# Editing a minibinder against a YkgJ family cysteine cluster protein

An aspartate sits on a short loop between two strands of the target, a YkgJ family cysteine cluster protein, where it offers a partner both a negative charge and a stretch of backbone. Facing it in these trials was a helical minibinder of 90 residues. Every structure and binding outcome here came from computation, not experiment.

Target sequence: MSKRRFWHQGLKFQCYQCGNCCTFPGGSVYGSEKEFRKIAKHLALPFEEFLEQYTESIDGLVSLKSPGNGPCILYDNGCSVYPARPSQCRTFPFWSDILKSPDRWDEQAETCRGIDKGKFWSKKEIKTQLDANTKIPMKTEPSP

Starting binder: NPMEKNLSAKEQLQLRDEAYEAYKNGDFVKSARIYARLNPDPYIGKLLGRLLVANGTSEKDKKQVIKIMKGDEYDDEEIEKFMKLNREAQ

Computed backbone of the complex, before any changes:
Amino acid sequence: MSKRRFWHQGLKFQCYQCGNCCTFPGGSVYGSEKEFRKIAKHLALPFEEFLEQYTESIDGLVSLKSPGNGPCILYDNGCSVYPARPSQCRTFPFWSDILKSPDRWDEQAETCRGIDKGKFWSKKEIKTQLDANTKIPMKTEPSP
Amino acid sequence: NPMEKNLSAKEQLQLRDEAYEAYKNGDFVKSARIYARLNPDPYIGKLLGRLLVANGTSEKDKKQVIKIMKGDEYDDEEIEKFMKLNREAQ
């Protein structure tokens, strides 16, 4: 049987587009090829030009750039491609790492105004967000 | 007791580089220990799962990586999910 989790009774969350999640220190924003093509289309760029200008290799995977180890390259007082966000960003705060405990969930309120606010998310809705964040990231190198 | 997960950006990137180099060199347990110390992000579980299915991962190393993941609060369902995702990506 699956372990019962604190989020199984549902949680409240609303994104107010503050952009703080775009500024995680040392963070990486991975995505599938499909997700990166969606961003490139939103920016009206050829895909190859988008990859060259906006991405870098981290952990053998394609990630959005974080110039100077600062905010995501697409951060401009919020996410400049908000409607085309990859699932990593679109599914925040419903990540496995955050949902491991109520303490980790509560910590997100220190930087995200939307924690415990607005929309009620049922267990089923939260699980859909967890499952959506399972896309295979683009690789830059073969696996060993 | 678990290590504090509040690394600076520079520390996070340096440790992430070290974990990736360990993975490339087949030192999967070292890689897992480093990944489990990083600040949270949604791909740490996938990166840990990659170690469990990598070419050359012994059963001894698999057991140790699983132990490290359980120490970082991953349960059996999550571990199996991340292994499955990585097998499908190969």

In the starting model, that aspartate, D59, lay against the binder's first three helices. Binder loops reached target D97, K100 and R104, while helix 5 rested on the target loop around I136. Each trial edited the best design so far, called the baseline, and was judged against it.

## Trial 1: Y43F

Binder Y43, in a loop, nestled against target Y30, Q88 and P137. Changing it to phenylalanine was predicted to diminish binding. The variant could not be placed reliably on the target, so a role for the missing hydroxyl is only an inference.

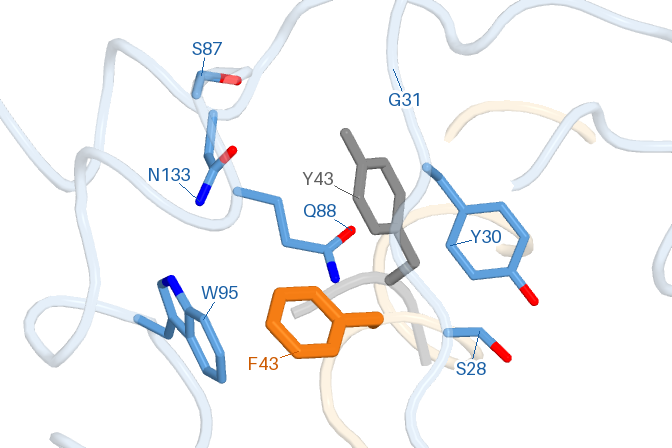
Y43F near target Y30, Q88, W95 and N133, with the old side chain in gray, the new one in orange and target residues in blue. Here and below, any dashes link polar atoms that lie close in one sampled model; only those that persist from model to model count as bonds in the text.

## Trial 2: L13R

On binder helix 1, L13 only grazed target G26 and N69. With arginine there, the design was predicted to bind more tightly, and it became the baseline.

R13 formed a salt bridge with target E56 and lay against I58. Arginine probably suits this spot because its long stem can cover a hydrophobic neighbor while its tip reaches an acid. Elsewhere, binder E78 switched its salt bridge from target R5 to K100.

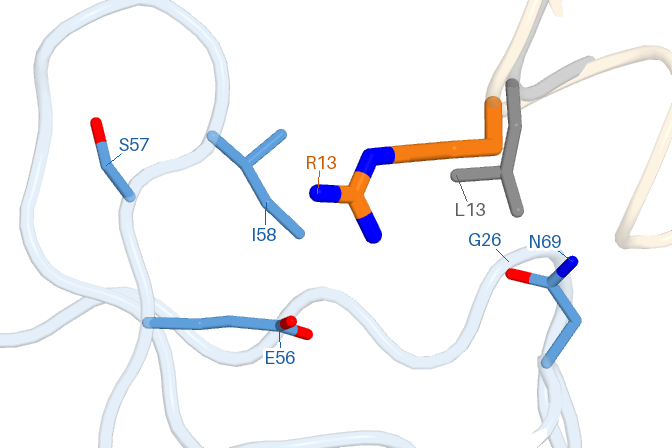
L13R with target G26, E56, I58 and N69.

## Trial 3: Y20F and L85Q

Y20, on binder helix 1, touched target D59 and G60 and hydrogen-bonded to E141, while L85, on helix 5, leaned on target T134. Replacing them with phenylalanine and glutamine was predicted to destabilize the complex severely. No dependable pose emerged. The lost hydroxyl, the added polarity at position 85, or both could have been responsible.

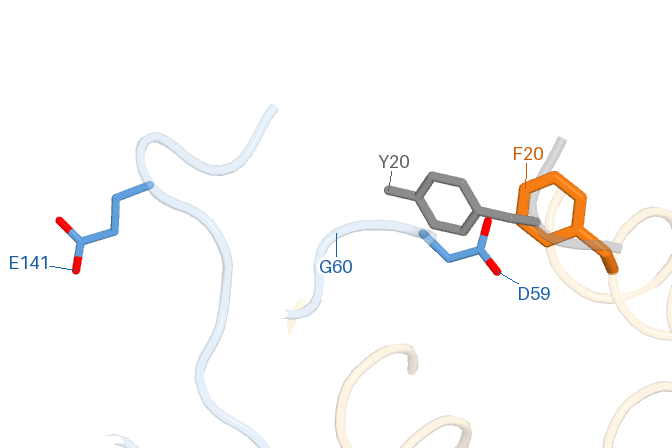
Y20F beside target D59, G60 and E141.

## Trial 4: R50V

From binder helix 3, R50 donated a hydrogen bond to the backbone of target D59. The valine variant was predicted to bind more weakly.

V50 made no lasting contact, and binder Y35 and L47 stopped packing against D59, although binder R13 and R16 picked up contacts. Valine is short and has no side-chain donor, so the edit likely removed a tether to this target loop.

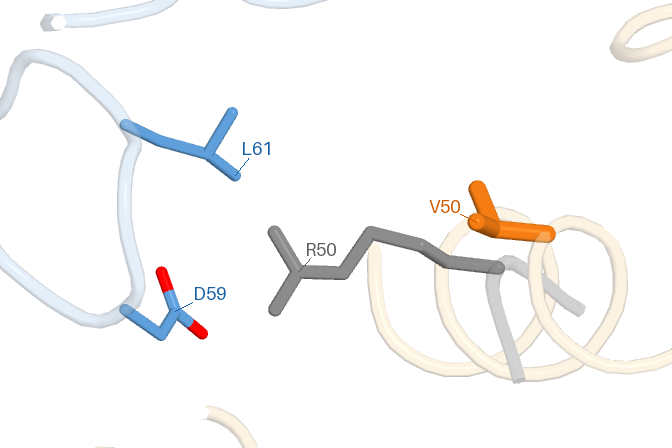
R50V near target D59 and L61.

## Trial 5: L85N

Binder L85, which rested on target T134, became asparagine. This was predicted to diminish binding sharply, and it left the binder's placement uncertain. A polar amide may be a poor fit where a nonpolar side chain had met the target.

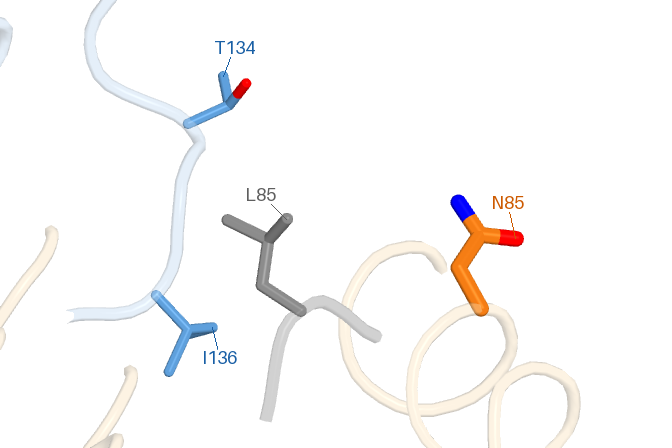
L85N laid onto the earlier design's pose, near target T134 and I136.

## Trial 6: R16N

R16, on binder helix 1, hydrogen-bonded to target Y30 and formed a salt bridge with D59. With asparagine in its place, the design was predicted to bind far more weakly. There was no trustworthy structure to inspect, but a short, neutral side chain would be unlikely to span those partners and could not supply the charge.

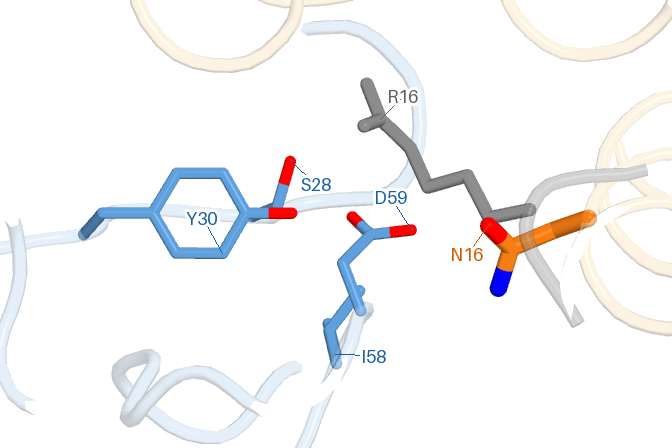
R16N overlaid on the earlier design's pose, with target S28, Y30, I58 and D59.

## Trial 7: M3N

Near the binder's N terminus, loop residue M3 had no consistent partner on the target. An edit to asparagine was predicted to destabilize the complex greatly. No reliable pose resulted, and the baseline's contacts do not explain the loss.

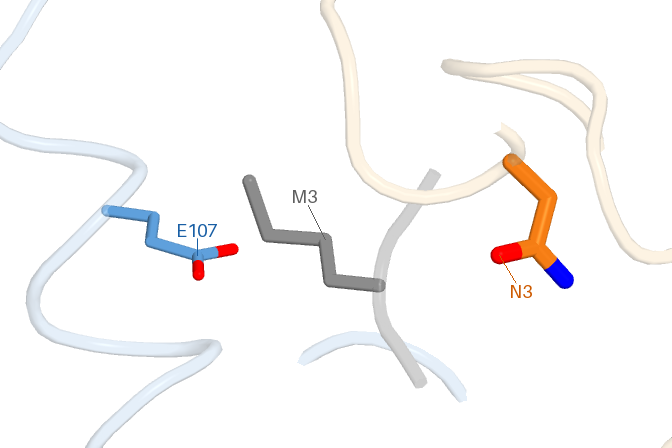
M3N placed on the earlier design's pose, near target E107.

## Trial 8: K24H and Y43F

Binder K24, on helix 1, brushed target E141 and P144, and binder Y43 sat against target Y30, Q88 and P137. Together, histidine at 24 and phenylalanine at 43 were predicted to diminish binding.

H24 held no steady contact, F43 kept the tyrosine's packing partners, and binder A89 lost its backbone hydrogen bond to target K139. The result echoed trial 1 in suggesting that the ring alone is not enough, though K24H may have contributed.

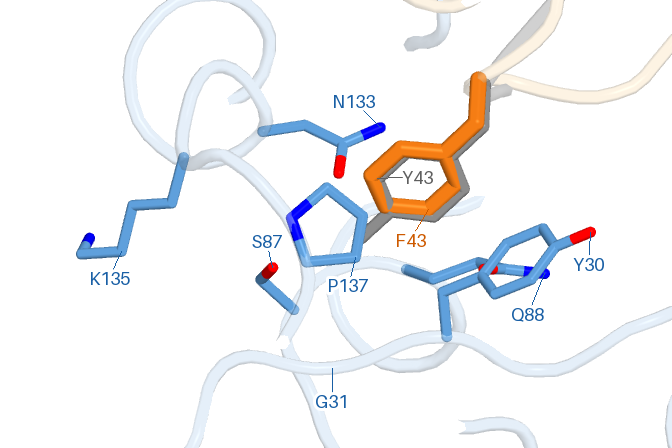
Y43F among target Y30, Q88, N133 and P137.

## Trial 9: L47Y

L47, on binder helix 3, pressed against target D59. A tyrosine here was predicted to destabilize the complex badly. The model settled on no clear arrangement, perhaps because the larger, rigid ring crowded the side chains gathered around D59.

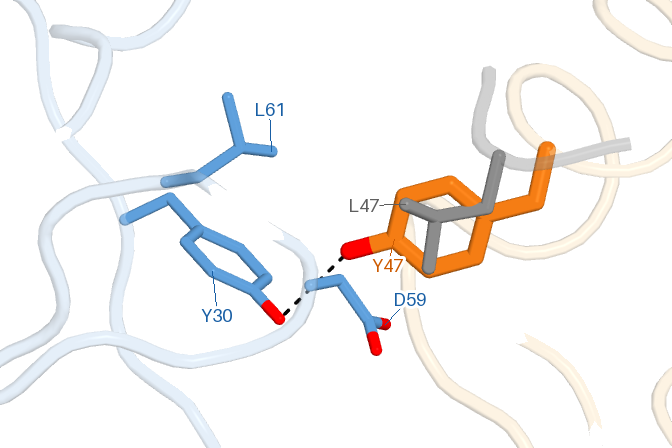
L47Y with target Y30, D59 and L61.

## Trial 10: Y74F

Binder loop residue Y74 lay along target K100. Swapping it for phenylalanine was predicted to leave binding about the same, so the edit was not kept. F74 still touched K100, suggesting that the hydroxyl added little here.

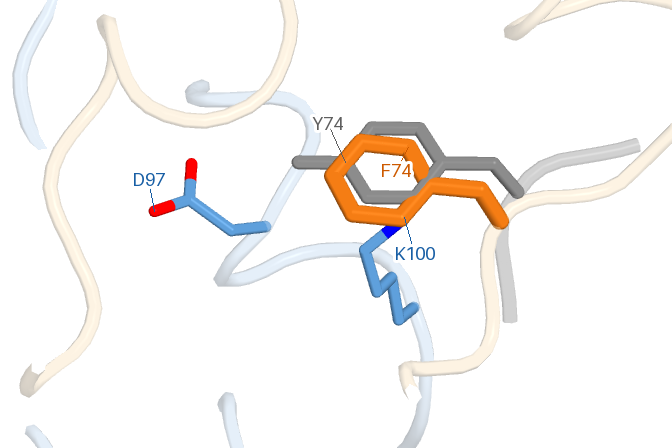
Y74F beside target D97 and K100.

## Trial 11: K46L

K46, on binder helix 3, hydrogen-bonded to the backbone of target N133 and K135. Leucine at this position was predicted to boost binding, and K46L joined L13R in the baseline.

L46 settled against target P137, and binder R16 gained contact with target I58. Lysine is flexible and costly to strip of water, so nonpolar packing on this loop may have been worth more than the hydrogen bonds it replaced.

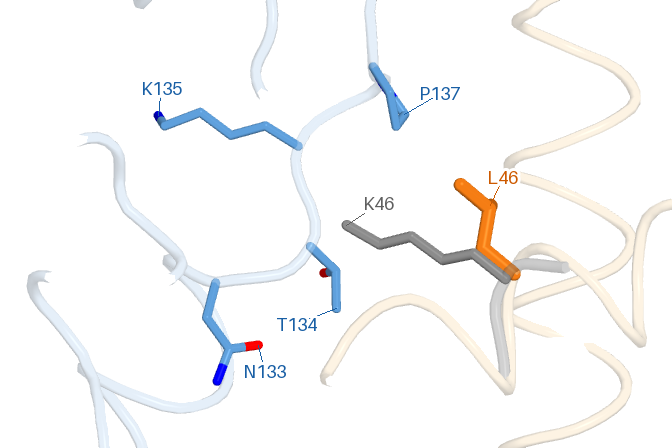
K46L against target N133, T134, K135 and P137.

## Trial 12: Y74R and L85I

In the new baseline, binder Y74 hydrogen-bonded to target D97 and touched K100, while binder L85 met target T134 and I136. Arginine at 74 with isoleucine at 85 made little difference to predicted binding, and neither was carried forward.

R74 formed a salt bridge with D97 but sat near the like charge of K100, effects that may have cancelled. I85 kept the leucine's partners.

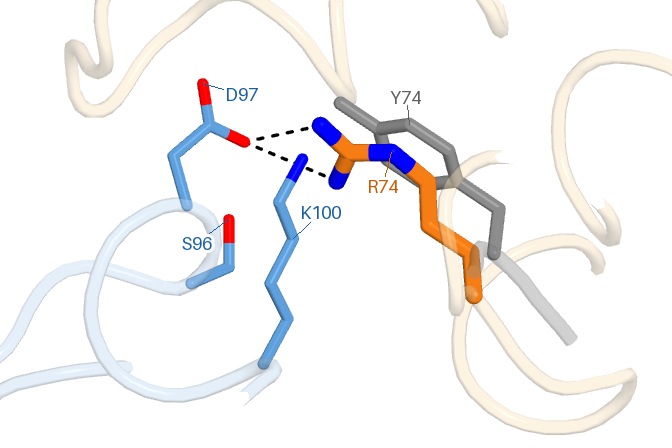
Y74R near target S96, D97 and K100.

## Trial 13: Y20K

Lysine replaced binder Y20, which covered target D59 and G60 and hydrogen-bonded to E141. The variant was predicted to bind much more weakly, and its position on the target was unresolved. Even with acids nearby, a positive charge apparently could not stand in for the tyrosine's broad, flat surface.

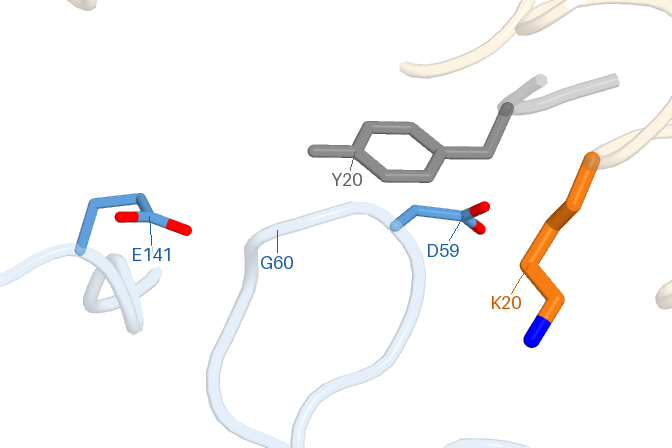
Y20K with target D59, G60 and E141.

## Trial 14: A89W

On binder helix 5, A89 touched target I136 and made a backbone hydrogen bond to K139. With tryptophan there, the complex was predicted to be about as stable, and the baseline stood.

W89 contacted target L61, I136 and K139, but without the hydrogen bond. The extra packing may only have made up for that loss.

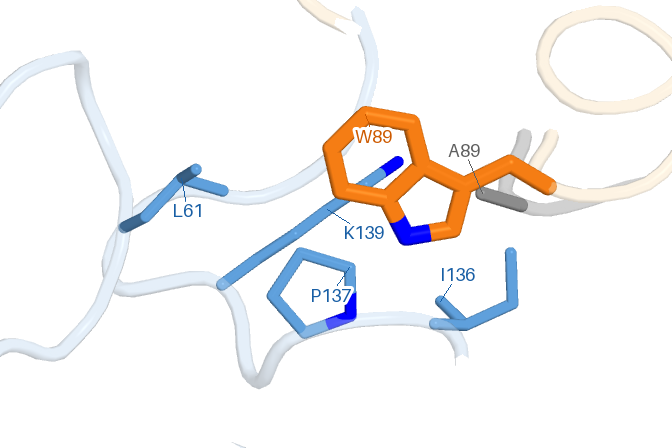
A89W among target L61, I136, P137 and K139.

## Trial 15: A89V

The same binder alanine, next to target I136 and K139, was changed to valine. Predicted binding hardly moved, and the alanine stayed. V89 rested against both target residues, so this position near the chain's end seems to accept nonpolar side chains of quite different sizes.

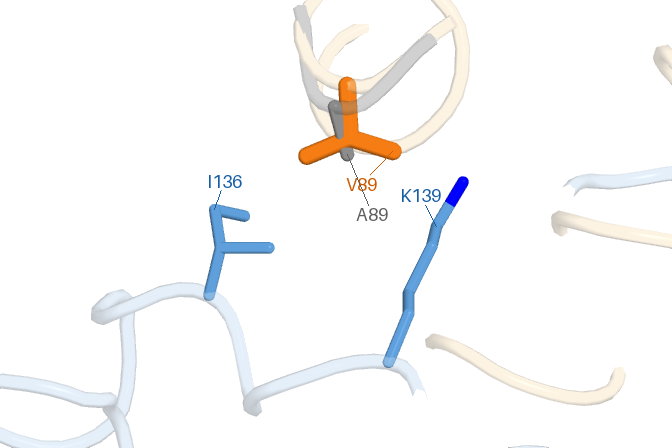
A89V beside target I136 and K139.

## Trial 16: R50H

Histidine took the place of binder R50, the hydrogen-bond donor to the backbone of target D59. The edit was predicted to diminish binding steeply.

H50 merely skimmed target P144, and binder Y35 also lost its hydrogen bond to D59. Like valine, histidine probably lacked the reach to hold this loop, though the contacts do not clearly show why it cost more.

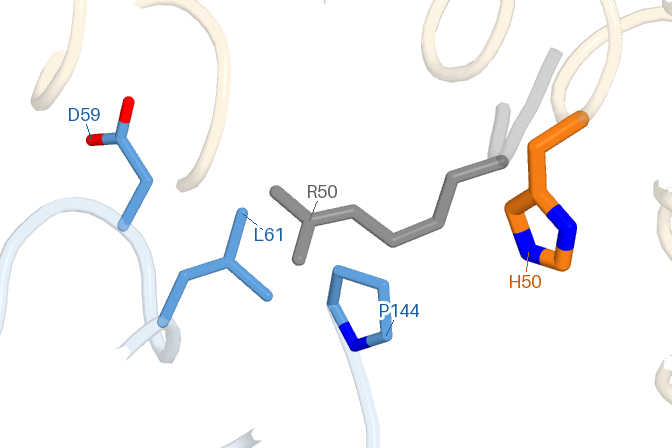
R50H with target D59, L61 and P144.

## Trial 17: N1D

The binder's first residue, N1, made no regular contact with the target. An aspartate there was predicted to leave binding essentially unchanged and was not adopted. It found no partner either, which likely explains why the added charge mattered so little.

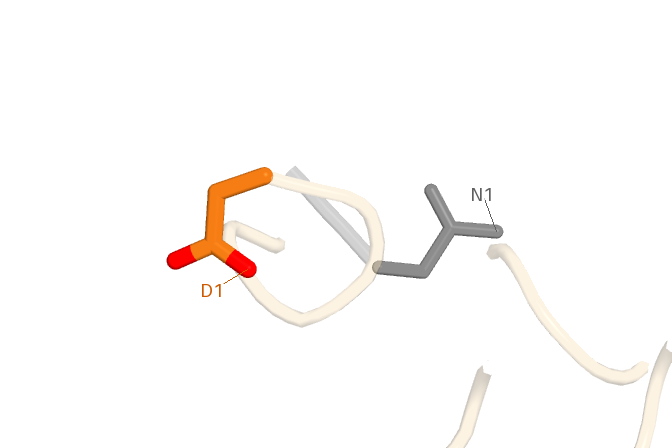
N1D, with the old binder laid onto the new pose and no target residue close enough to draw.

## Trial 18: D72R and L85A

D72, on binder helix 4, formed a salt bridge with target R104, and binder L85 lay against target T134 and I136. With arginine at 72 and alanine at 85, the design was predicted to bind far more tightly, and it became the baseline.

R72 paired with target D97, while A85 kept only a light touch on T134 and I136. Farther away, binder M3 met target R104, binder K10 met target N69, and binder R16 gained a hydrogen bond to the backbone of target G26. The reversed charge and the smaller side chain may have let the binder sit differently, but neither edit was tried alone, so the credit cannot be divided.

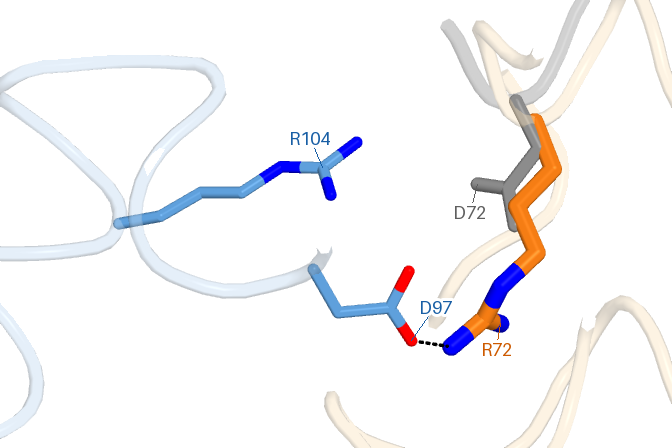
D72R with target D97 and R104.

## The best design

The design from trial 18 ranked highest. It carried L13R, K46L, D72R and L85A, and was predicted to bind far more tightly than the starting binder.

Final binder: NPMEKNLSAKEQRQLRDEAYEAYKNGDFVKSARIYARLNPDPYIGLLLGRLLVANGTSEKDKKQVIKIMKGREYDDEEIEKFMKANREAQ

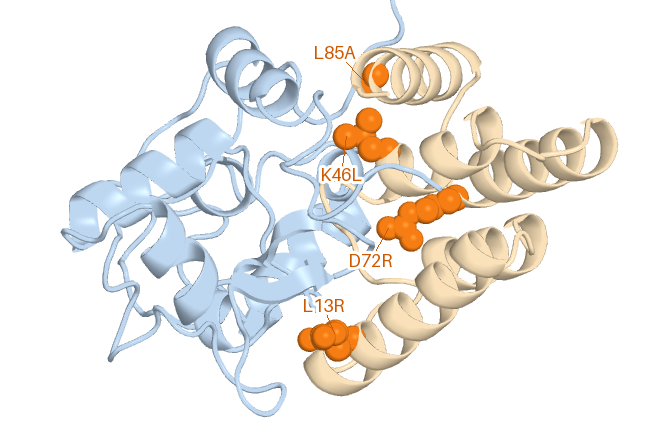
The whole final complex, with the target in pale blue, the binder in pale orange and side chains that differ from the start as orange spheres.

## What this target wants from a binder

Above all, the predictions favored a close fit around target D59. On the binder, R16 supplied a salt bridge, Y35 a hydrogen bond and R50 a link to the backbone, while Y20 and L47 provided packing. Arginine at binder position 13 extended this patch to target E56 and I58.

Toward target N133 through P137, the models preferred tyrosine to phenylalanine at binder position 43, where the final design showed a hydrogen bond to N133, and leucine to lysine at 46. They also favored arginine at binder position 72, facing target D97, in combination with alanine at 85. In that design, binder E73 and E78 matched the positive charges of target R104 and K100.

Binder positions 1, 74 and 89 tolerated the edits tried without a predicted gain. The predictions argued against shorter side chains at 16 and 50, lysine at 20, a bulky ring at 47, and asparagine at 85 or, for unclear reasons, at 3.